# Shaping a nanobody against a single-stranded DNA-binding protein

The target is a single-stranded DNA-binding protein from the Terrabacteria group, possibly just one domain of it. The site spans strands and loops, mixing charged side chains with nonpolar patches.

Target sequence: MNKVILIGRTTKDIELKGDETKVANFTLAVIRNVNKEVTDFIPCVAFNHKAEILEKYVKKGNKVAIQGNIQISKYEKDGKTEYNTQVVVDEVFLQ

Starting nanobody: EVQLVESGGGVVQPGGSLRLSCVASRITDPLSFVAWYRQTPGNQRDWLATISYQGDANYADSVKGRFTVSRDNAKNTVYLQMNSLRPEDTALYYCRDPEHDYWGQGTLVTVSS

Backbone model:
């Protein structure tokens, strides 16, 4: 099972990209409950309808709840192996 | 790449007040979060407060009730209002962009009789 639940604030207005497949890349800022000095900046991605909902209703700094899954991507850059970790949105819950 | 510049430090008597400013430049959109830290020689930087884009703030227990963080997004500026200052508040004060881990160069506050 690969499931994540986050409640946080967006760090920018959501920008839609793509033509046939709409994509929204965004970051959620999540303050650690037991250590409020630390904020985790969690990269997220949403597709199609969920991306459109985020762009339309979620402004910079707004709280949003998401349910998704963690995905790791591997790619080559300048002959080096790079890893990217992000949360893929399955559901959006507007606050 | 953002550039952060603190200002407003100086010398003040115990019980006095100062207002520090953190100006962010080289960006078109205000930072989502800004944090304030302070550092005494030989010690790690201590977290003081963090403010969100919408003005919601969290404070370290050591300064809660005496320090207030605020922001003016139109000026791309964040403020730290320091009241009831004590000699132990003497430090170099920094602002930080915690999302991208950028720091300013700091502004010195000296609280002495």
């Amino acid at each position: 099972m690969n499931k994540v639940i986050l409640i946080g604030r967006t760090t920018k207005d959501i920008e839609l990209k793509g033509d046939e497949t709409k994509v929204a890349n965004f970051t959620l800022a999540v303050i650690r409950n037991v250590n409020k000095e630390v904020t985790d900046f969690i990269p997220c991605v949403a597709f199609n309808h969920k991306a459109e909902i985020l762009e339309k209703y979620v402004k910079k700094g707004n709280k949003v709840a998401i349910q998704g899954n963690i995905q790791i991507s591997k790619y080559e850059k300048d002959g080096k192996t790079e890893y990217n970790t992000q949360v893929v949105v399955d559901e959006v819950f507007l606050q | 790449e953002v550039q952060l510049v603190e200002s407003g430090g100086g010398v003040v008597q115990p019980g006095g007040s100062l207002r520090l400013s953190c100006v962010a430049s080289r960006i078109t959109d205000p930072l989502s979060f800004v944090a304030w830290y302070r550092q005494t020689p030989g010690n790690q930087r201590d977290w003081l407060a963090t403010i969100s884009y919408q003005g919601d703030a969290n404070y370290a227990d050591s300064v809660k009730g005496r320090f207030t963080v605020s922001r003016d997004n139109a000026k791309n500026t964040v403020y730290l209002q320091m009241n009831s200052l004590r000699p132990e508040d003497t430090a170099l004060y920094y602002c930080r962009d915690p999302e991208h881990d950028y720091w300013g160069q700091g502004t010195l506050v000296t609280v002495s009789s």

Numbering is sequential along each chain, not by an antibody scheme. On the target, the strands contribute Arg9, Thr27, Ala29, Ile31, Phe41, Gly61 and Asn62, and the loops Thr11, Lys12, Lys36, Glu37 and Lys60.

All structures and binding outcomes here are predictions, with nothing measured in an assay. Each variant edits the binder and is compared with the current lead, initially the starting nanobody.

## Tyr53 to Glu

Q: Tyr53 in CDR2 rests against target Lys60. How does an acid fare there?

A: It is expected to reduce affinity sharply, and no reliable complex emerges. Opposite charge apparently cannot replace the ring's packing.

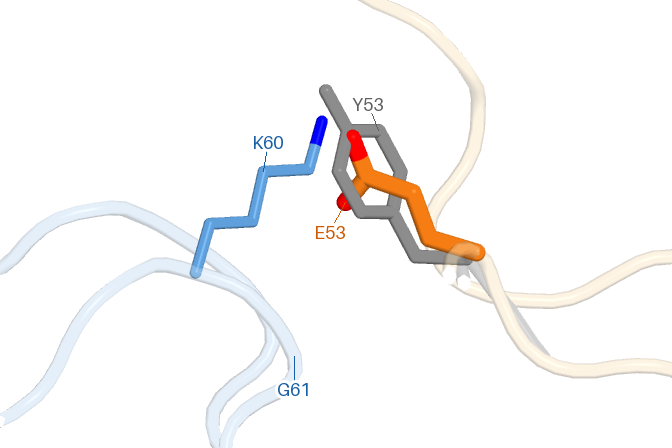
Tyr53 to Glu near target Lys60 and Gly61, with the old side chain gray, the new orange and target residues blue. Here and below, any dashes link polar atoms that lie close in one sampled model; only those that persist from model to model count as bonds in the text.

## Gln54 to Asn

Q: Gln54 in CDR2 touches target Gly61. What does a shorter amide do?

A: It is expected to enhance affinity and becomes the current lead. Asn54 touches the same glycine, so that contact leaves the gain unexplained.

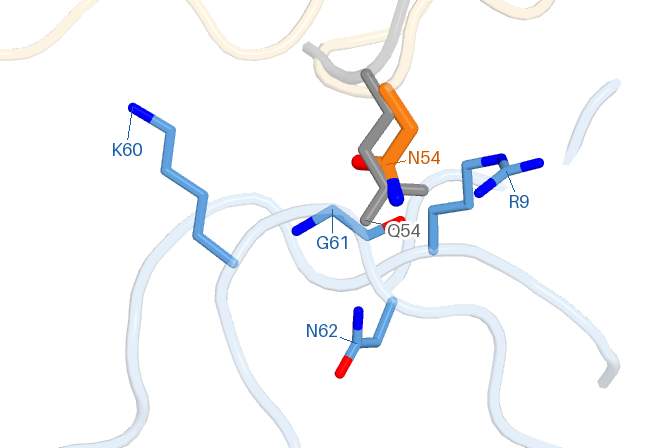
Gln54 to Asn near target Gly61 and Asn62.

## Asp29 to Thr, Tyr53 to Thr, Asn54 to Arg

Q: Asp29 in CDR1 forms a salt bridge with target Lys60, Tyr53 covers Lys60 and Gly61, and Asn54 touches Gly61. What follows these edits?

A: The variant ranks far lower, with no dependable pose. Removing an acid and a ring while adding positive charge probably suits the lysine poorly.

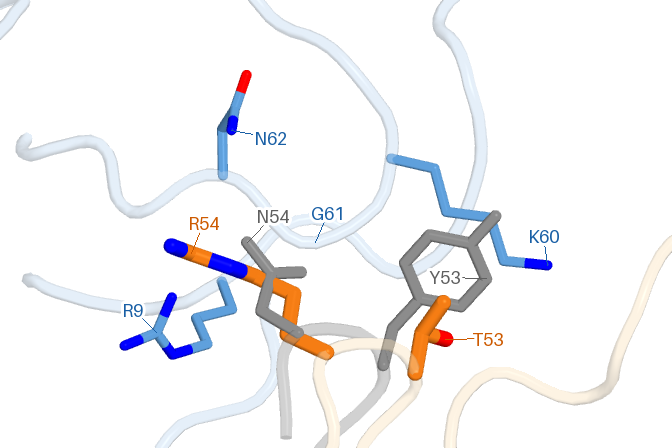
Asn54 to Arg and Tyr53 to Thr near target Lys60 and Gly61.

## Ser32 to Ala, Phe33 to Tyr, Tyr53 to Trp

Q: In CDR1, Ser32 touches target Thr11, and Phe33 meets target Arg9, Ala29 and Phe41. Tyr53 covers target Lys60 and Gly61. How do similar side chains compare?

A: Predicted affinity is about unchanged, and the current lead stays. Ala32 and Trp53 keep their partners, while Tyr33 trades Arg9 for Thr11. Asp29 loses its packing against Lys60.

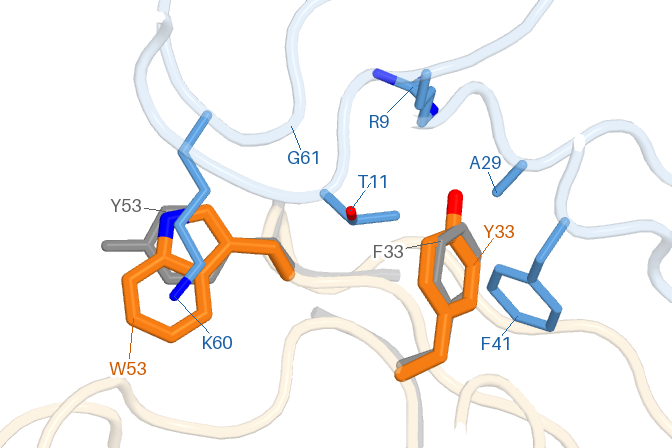
Phe33 to Tyr and Tyr53 to Trp with target Thr11, Phe41 and Lys60.

## Ser32 to Phe, Asn58 to Phe, Glu99 to Phe

Q: Ser32 touches target Thr11, and Asn58 in CDR2 touches target Lys36. Glu99 in CDR3 hydrogen-bonds to Thr11 and lies against target Phe41. What do phenylalanines bring?

A: A steep drop in predicted affinity follows, and placement becomes uncertain. Crowding near Thr11 or the missing hydrogen bond may be responsible.

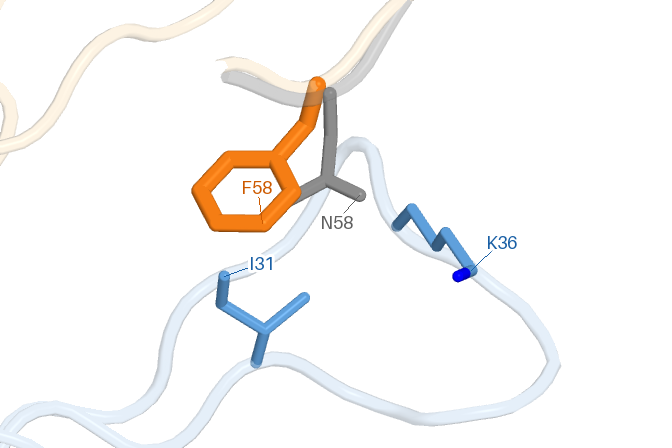
Asn58 to Phe, overlaid on the earlier pose, near target Ile31 and Lys36.

## Ser32 to Asn, Asn54 to Tyr, Asp56 to Tyr

Q: Ser32 meets target Thr11, Asn54 meets target Gly61, and Asp56 in CDR2 forms a salt bridge with target Arg9. What happens as each grows?

A: This variant ranks far lower and lacks a credible pose. Tyrosine cannot supply the salt bridge, though the other edits may also matter.

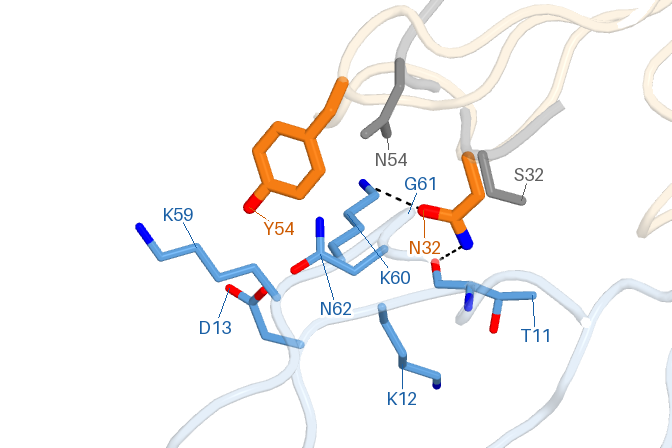
Asn54 to Tyr and Ser32 to Asn near target Thr11 and Gly61.

## Ser32 to Trp, Asn54 to Leu, Asp56 to Gln

Q: The same positions face target Thr11, Gly61 and Arg9, respectively. How does this set fare?

A: It is expected to reduce affinity greatly, with no trustworthy binding mode. Bulk beside Thr11 and lost charge beside Arg9 are plausible causes.

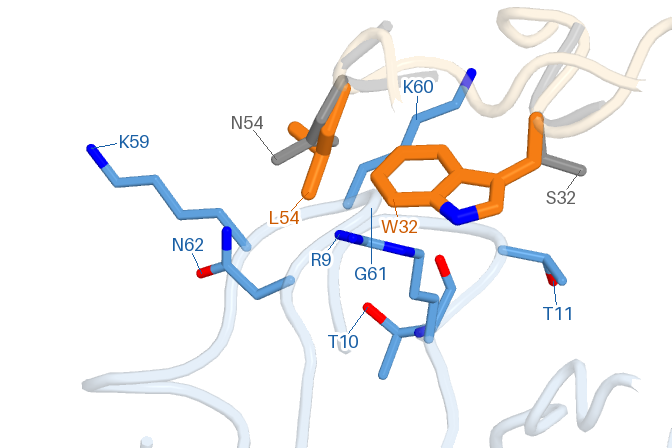
Ser32 to Trp and Asn54 to Leu, overlaid on the earlier pose, near target Thr11 and Gly61.

## Asn54 to Gly, Asn58 to Asp, Pro98 to Ala

Q: Asn54 touches target Gly61, Asn58 target Lys36, and Pro98 in CDR3 target Phe41. What results?

A: The ranking falls far, and the model cannot settle on a complex. Adding glycine and removing proline may loosen both loops.

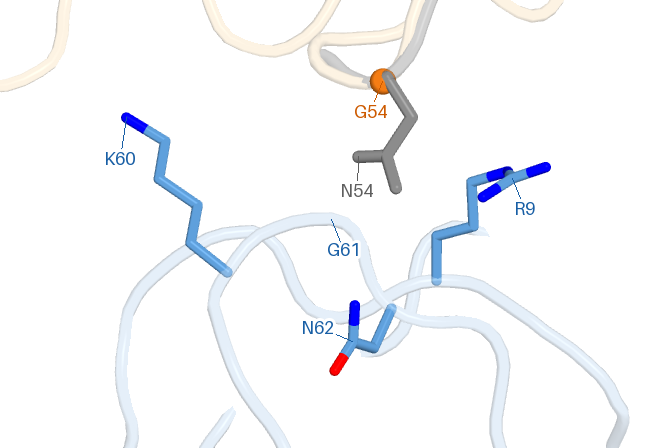
Asn54 to Gly, overlaid on the earlier pose, near target Gly61.

## Pro30 to Ser, Asn58 to Tyr, Pro98 to Gln

Q: The backbone of Pro30 in CDR1 hydrogen-bonds to target Lys60, Asn58 touches target Lys36, and Pro98 meets target Phe41. How do these edits compare?

A: They rank lower. Ser30 bonds to Lys60, Tyr58 and Phe33 reach target Ile31, and Gln98 adds hydrogen bonds to target Thr39 and the Glu37 backbone. However, Asp29 loses its Lys60 salt bridge and Tyr53 leaves target Gly61, which may outweigh those additions.

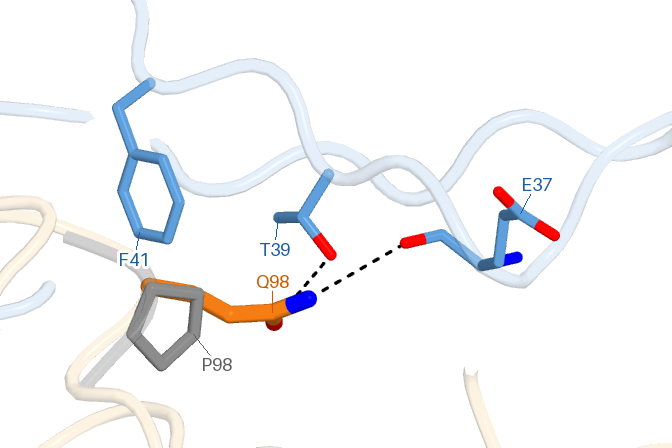
Pro98 to Gln near target Glu37, Thr39 and Phe41.

## Tyr53 to Trp

Q: Tyr53 covers target Lys60 and Gly61. What does the larger ring do alone?

A: It is expected to reduce affinity. Trp53 keeps both partners, so the contacts offer no explanation.

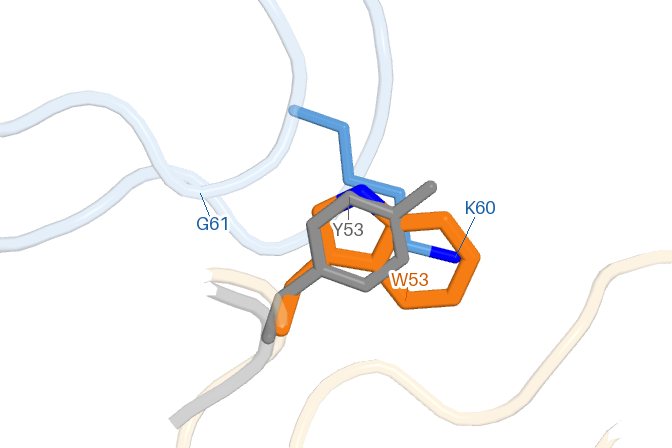
Tyr53 to Trp beside target Lys60 and Gly61.

## Ser32 to Ala, Phe33 to Tyr, Asn54 to Leu

Q: Ser32 touches target Thr11, Phe33 target Arg9, Ala29 and Phe41, and Asn54 target Gly61. Where does this combination rank?

A: Higher, and all three edits enter the current lead. Ala32 and Leu54 keep their partners, Tyr33 retains Ala29 and Phe41 but not Arg9, and Asp29 loses its packing against Lys60. A better nonpolar fit is possible, but no edit can be credited individually.

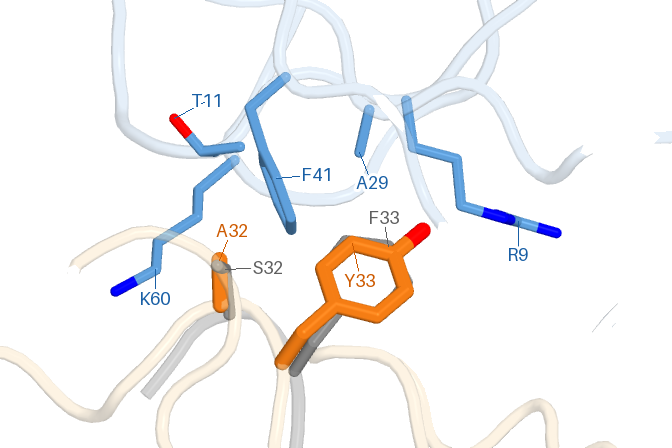
Phe33 to Tyr and Ser32 to Ala near target Thr11, Ala29 and Phe41.

## Tyr33 to Phe, Asp56 to Asn, Pro98 to Asn

Q: Tyr33 lies against target Ala29 and Phe41, Asp56 pairs with target Arg9, and Pro98 meets Phe41. What is the effect?

A: The edits are expected to reduce affinity. Phe33 and Asn98 preserve the packing, but Asn56 offers Arg9 only a neutral hydrogen bond, a likely part of the cost.

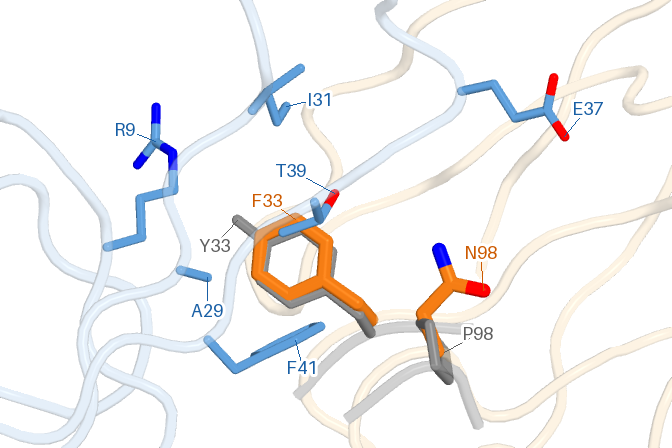
Tyr33 to Phe and Pro98 to Asn near target Ala29 and Phe41.

## Pro98 to Lys

Q: Pro98 sits against target Phe41. How does a long, basic side chain compare?

A: It ranks lower, although Lys98 keeps Phe41 and hydrogen-bonds to target Thr39 and the Glu37 backbone. Proline's rigidity may be worth more than these bonds.

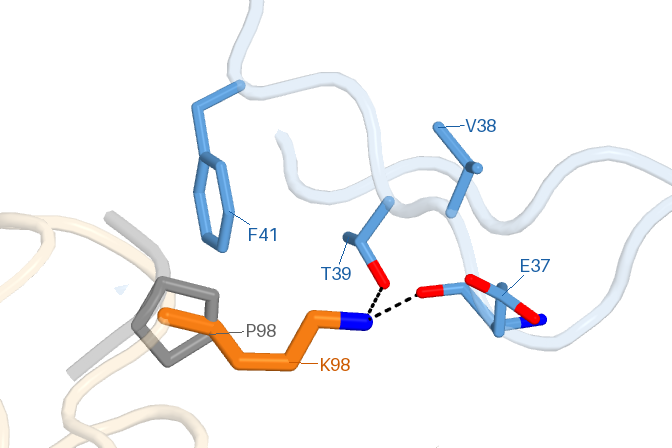
Pro98 to Lys near target Glu37, Thr39 and Phe41.

## Tyr33 to Pro, Tyr53 to Gly, Glu99 to Tyr

Q: Tyr33 meets target Ala29 and Phe41, Tyr53 target Lys60 and Gly61, and Glu99 target Thr11 and Phe41. What comes of redistributing the rings?

A: Predicted affinity drops steeply, without a convincing pose. Removing both existing tyrosines probably strips away too much packing surface.

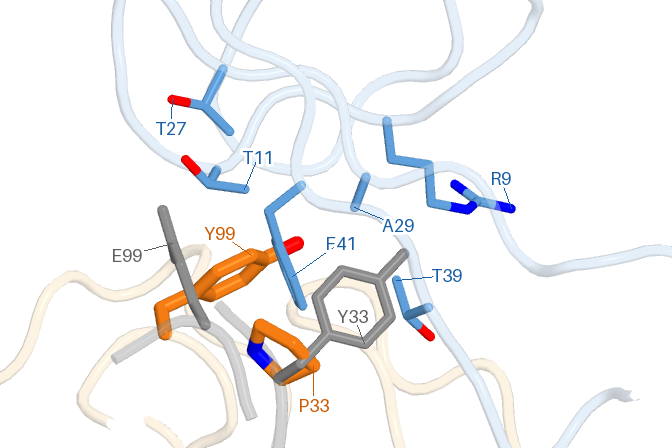
Glu99 to Tyr and Tyr33 to Pro, overlaid on the earlier pose, near target Thr11, Ala29 and Phe41.

## Pro30 to Ser, Tyr53 to Phe, Glu99 to Gln

Q: Pro30 and Tyr53 engage target Lys60, while Glu99 hydrogen-bonds to target Thr11. How do these edits fare?

A: The variant ranks far lower and cannot be placed reliably. Losing proline's stiffness, a hydroxyl and a charge together may be too much.

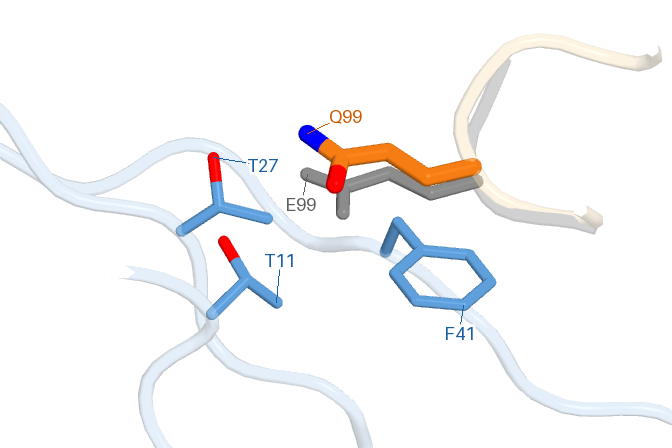
Glu99 to Gln, overlaid on the earlier pose, near target Thr11 and Phe41.

## Ser52 to Ala, Tyr53 to Trp, Asp56 to Glu

Q: Ser52 in CDR2 grazes target Arg9, Tyr53 covers target Lys60 and Gly61, and Asp56 pairs with Arg9. What happens?

A: This set is expected to enhance affinity and becomes the current lead. Ala52 makes no lasting contact, Trp53 keeps both partners, Glu56 preserves the salt bridge, and Tyr33 gains target Thr11. Since Trp53 alone ranked lower in an earlier lead, its value seems to depend on its neighbors.

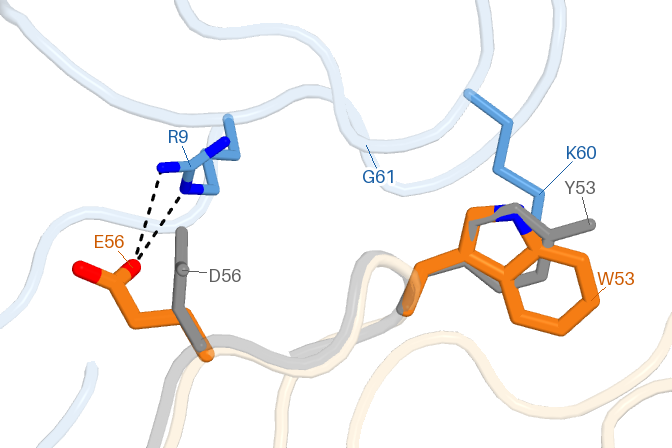
Tyr53 to Trp and Asp56 to Glu with target Arg9, Lys60 and Gly61.

## Tyr33 to His, Asn58 to Phe, Pro98 to Leu

Q: Tyr33 touches target Thr11, Ala29 and Phe41, Asn58 target Lys36, and Pro98 also Phe41. What follows?

A: A much lower ranking results, with no well-supported complex. Changing two residues that meet Phe41 may disrupt that patch.

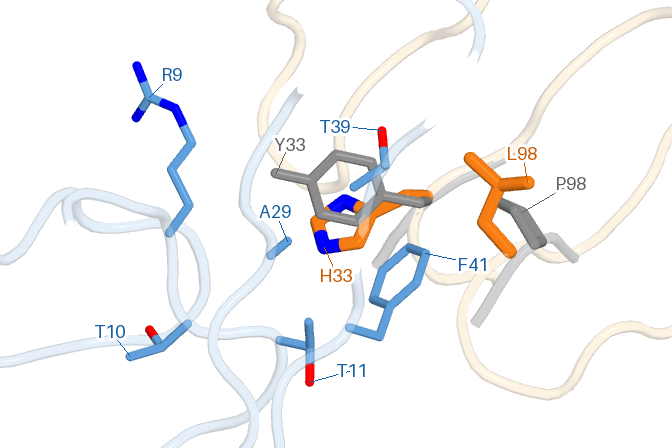
Tyr33 to His and Pro98 to Leu, overlaid on the earlier pose, near target Ala29 and Phe41.

## Tyr33 to Gln, Leu54 to Asn, Asn58 to Tyr

Q: Tyr33 spans target Thr11, Ala29 and Phe41, Leu54 touches target Gly61, and Asn58 target Lys36. How does this variant compare?

A: It is expected to reduce affinity heavily, and its pose is unresolved. Asn54 worked in an earlier lead, so suspicion falls more on Gln33 or Tyr58.

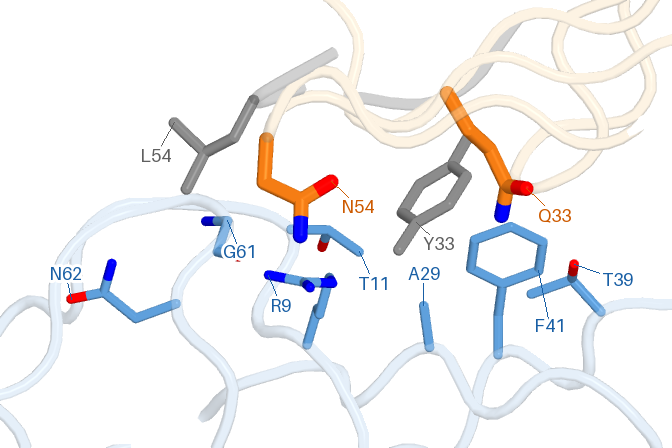
Tyr33 to Gln and Leu54 to Asn, overlaid on the earlier pose, near target Phe41 and Gly61.

## The resulting design

The best design carries Ala32, Tyr33, Ala52, Trp53, Leu54 and Glu56. It ranks far higher than the start, with moderate confidence in its predicted interface.

Final sequence: EVQLVESGGGVVQPGGSLRLSCVASRITDPLAYVAWYRQTPGNQRDWLATIAWLGEANYADSVKGRFTVSRDNAKNTVYLQMNSLRPEDTALYYCRDPEHDYWGQGTLVTVSS

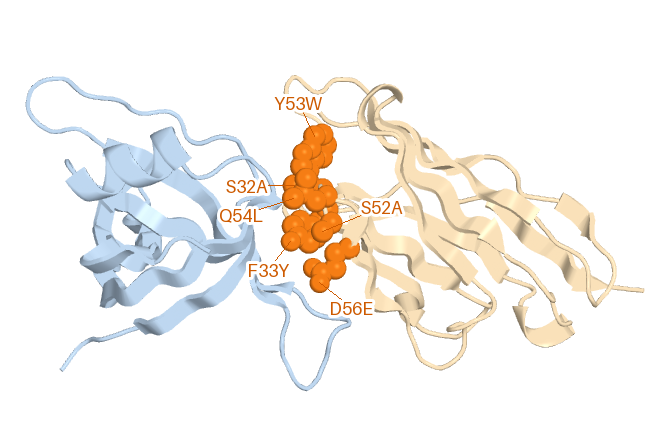
The final complex, with the target pale blue, the binder pale orange and changed side chains as orange spheres.

## What this target wants

The predictions favor acids at binder positions 29 and 56, paired with target Lys60 and Arg9. They favor Tyr or Phe at 33 against target Ala29 and Phe41, Tyr or (in the right setting) Trp at 53 over target Lys60 and Gly61, and Leu or Asn at 54. Beside target Thr11, they favor a small residue at 32 and the hydrogen bond from Glu99.

The best design also retains binder Pro30, Asn58 and Pro98, plus the never-edited framework Trp47 against target Lys36 and Glu37.

The predictions disfavor Glu at 53 and trading Pro98 for Lys, despite the extra hydrogen bonds. Bulk at 32, neutral residues at 56, and replacing Pro30, Asn58 or Glu99 also look risky, though these were tested only in combination.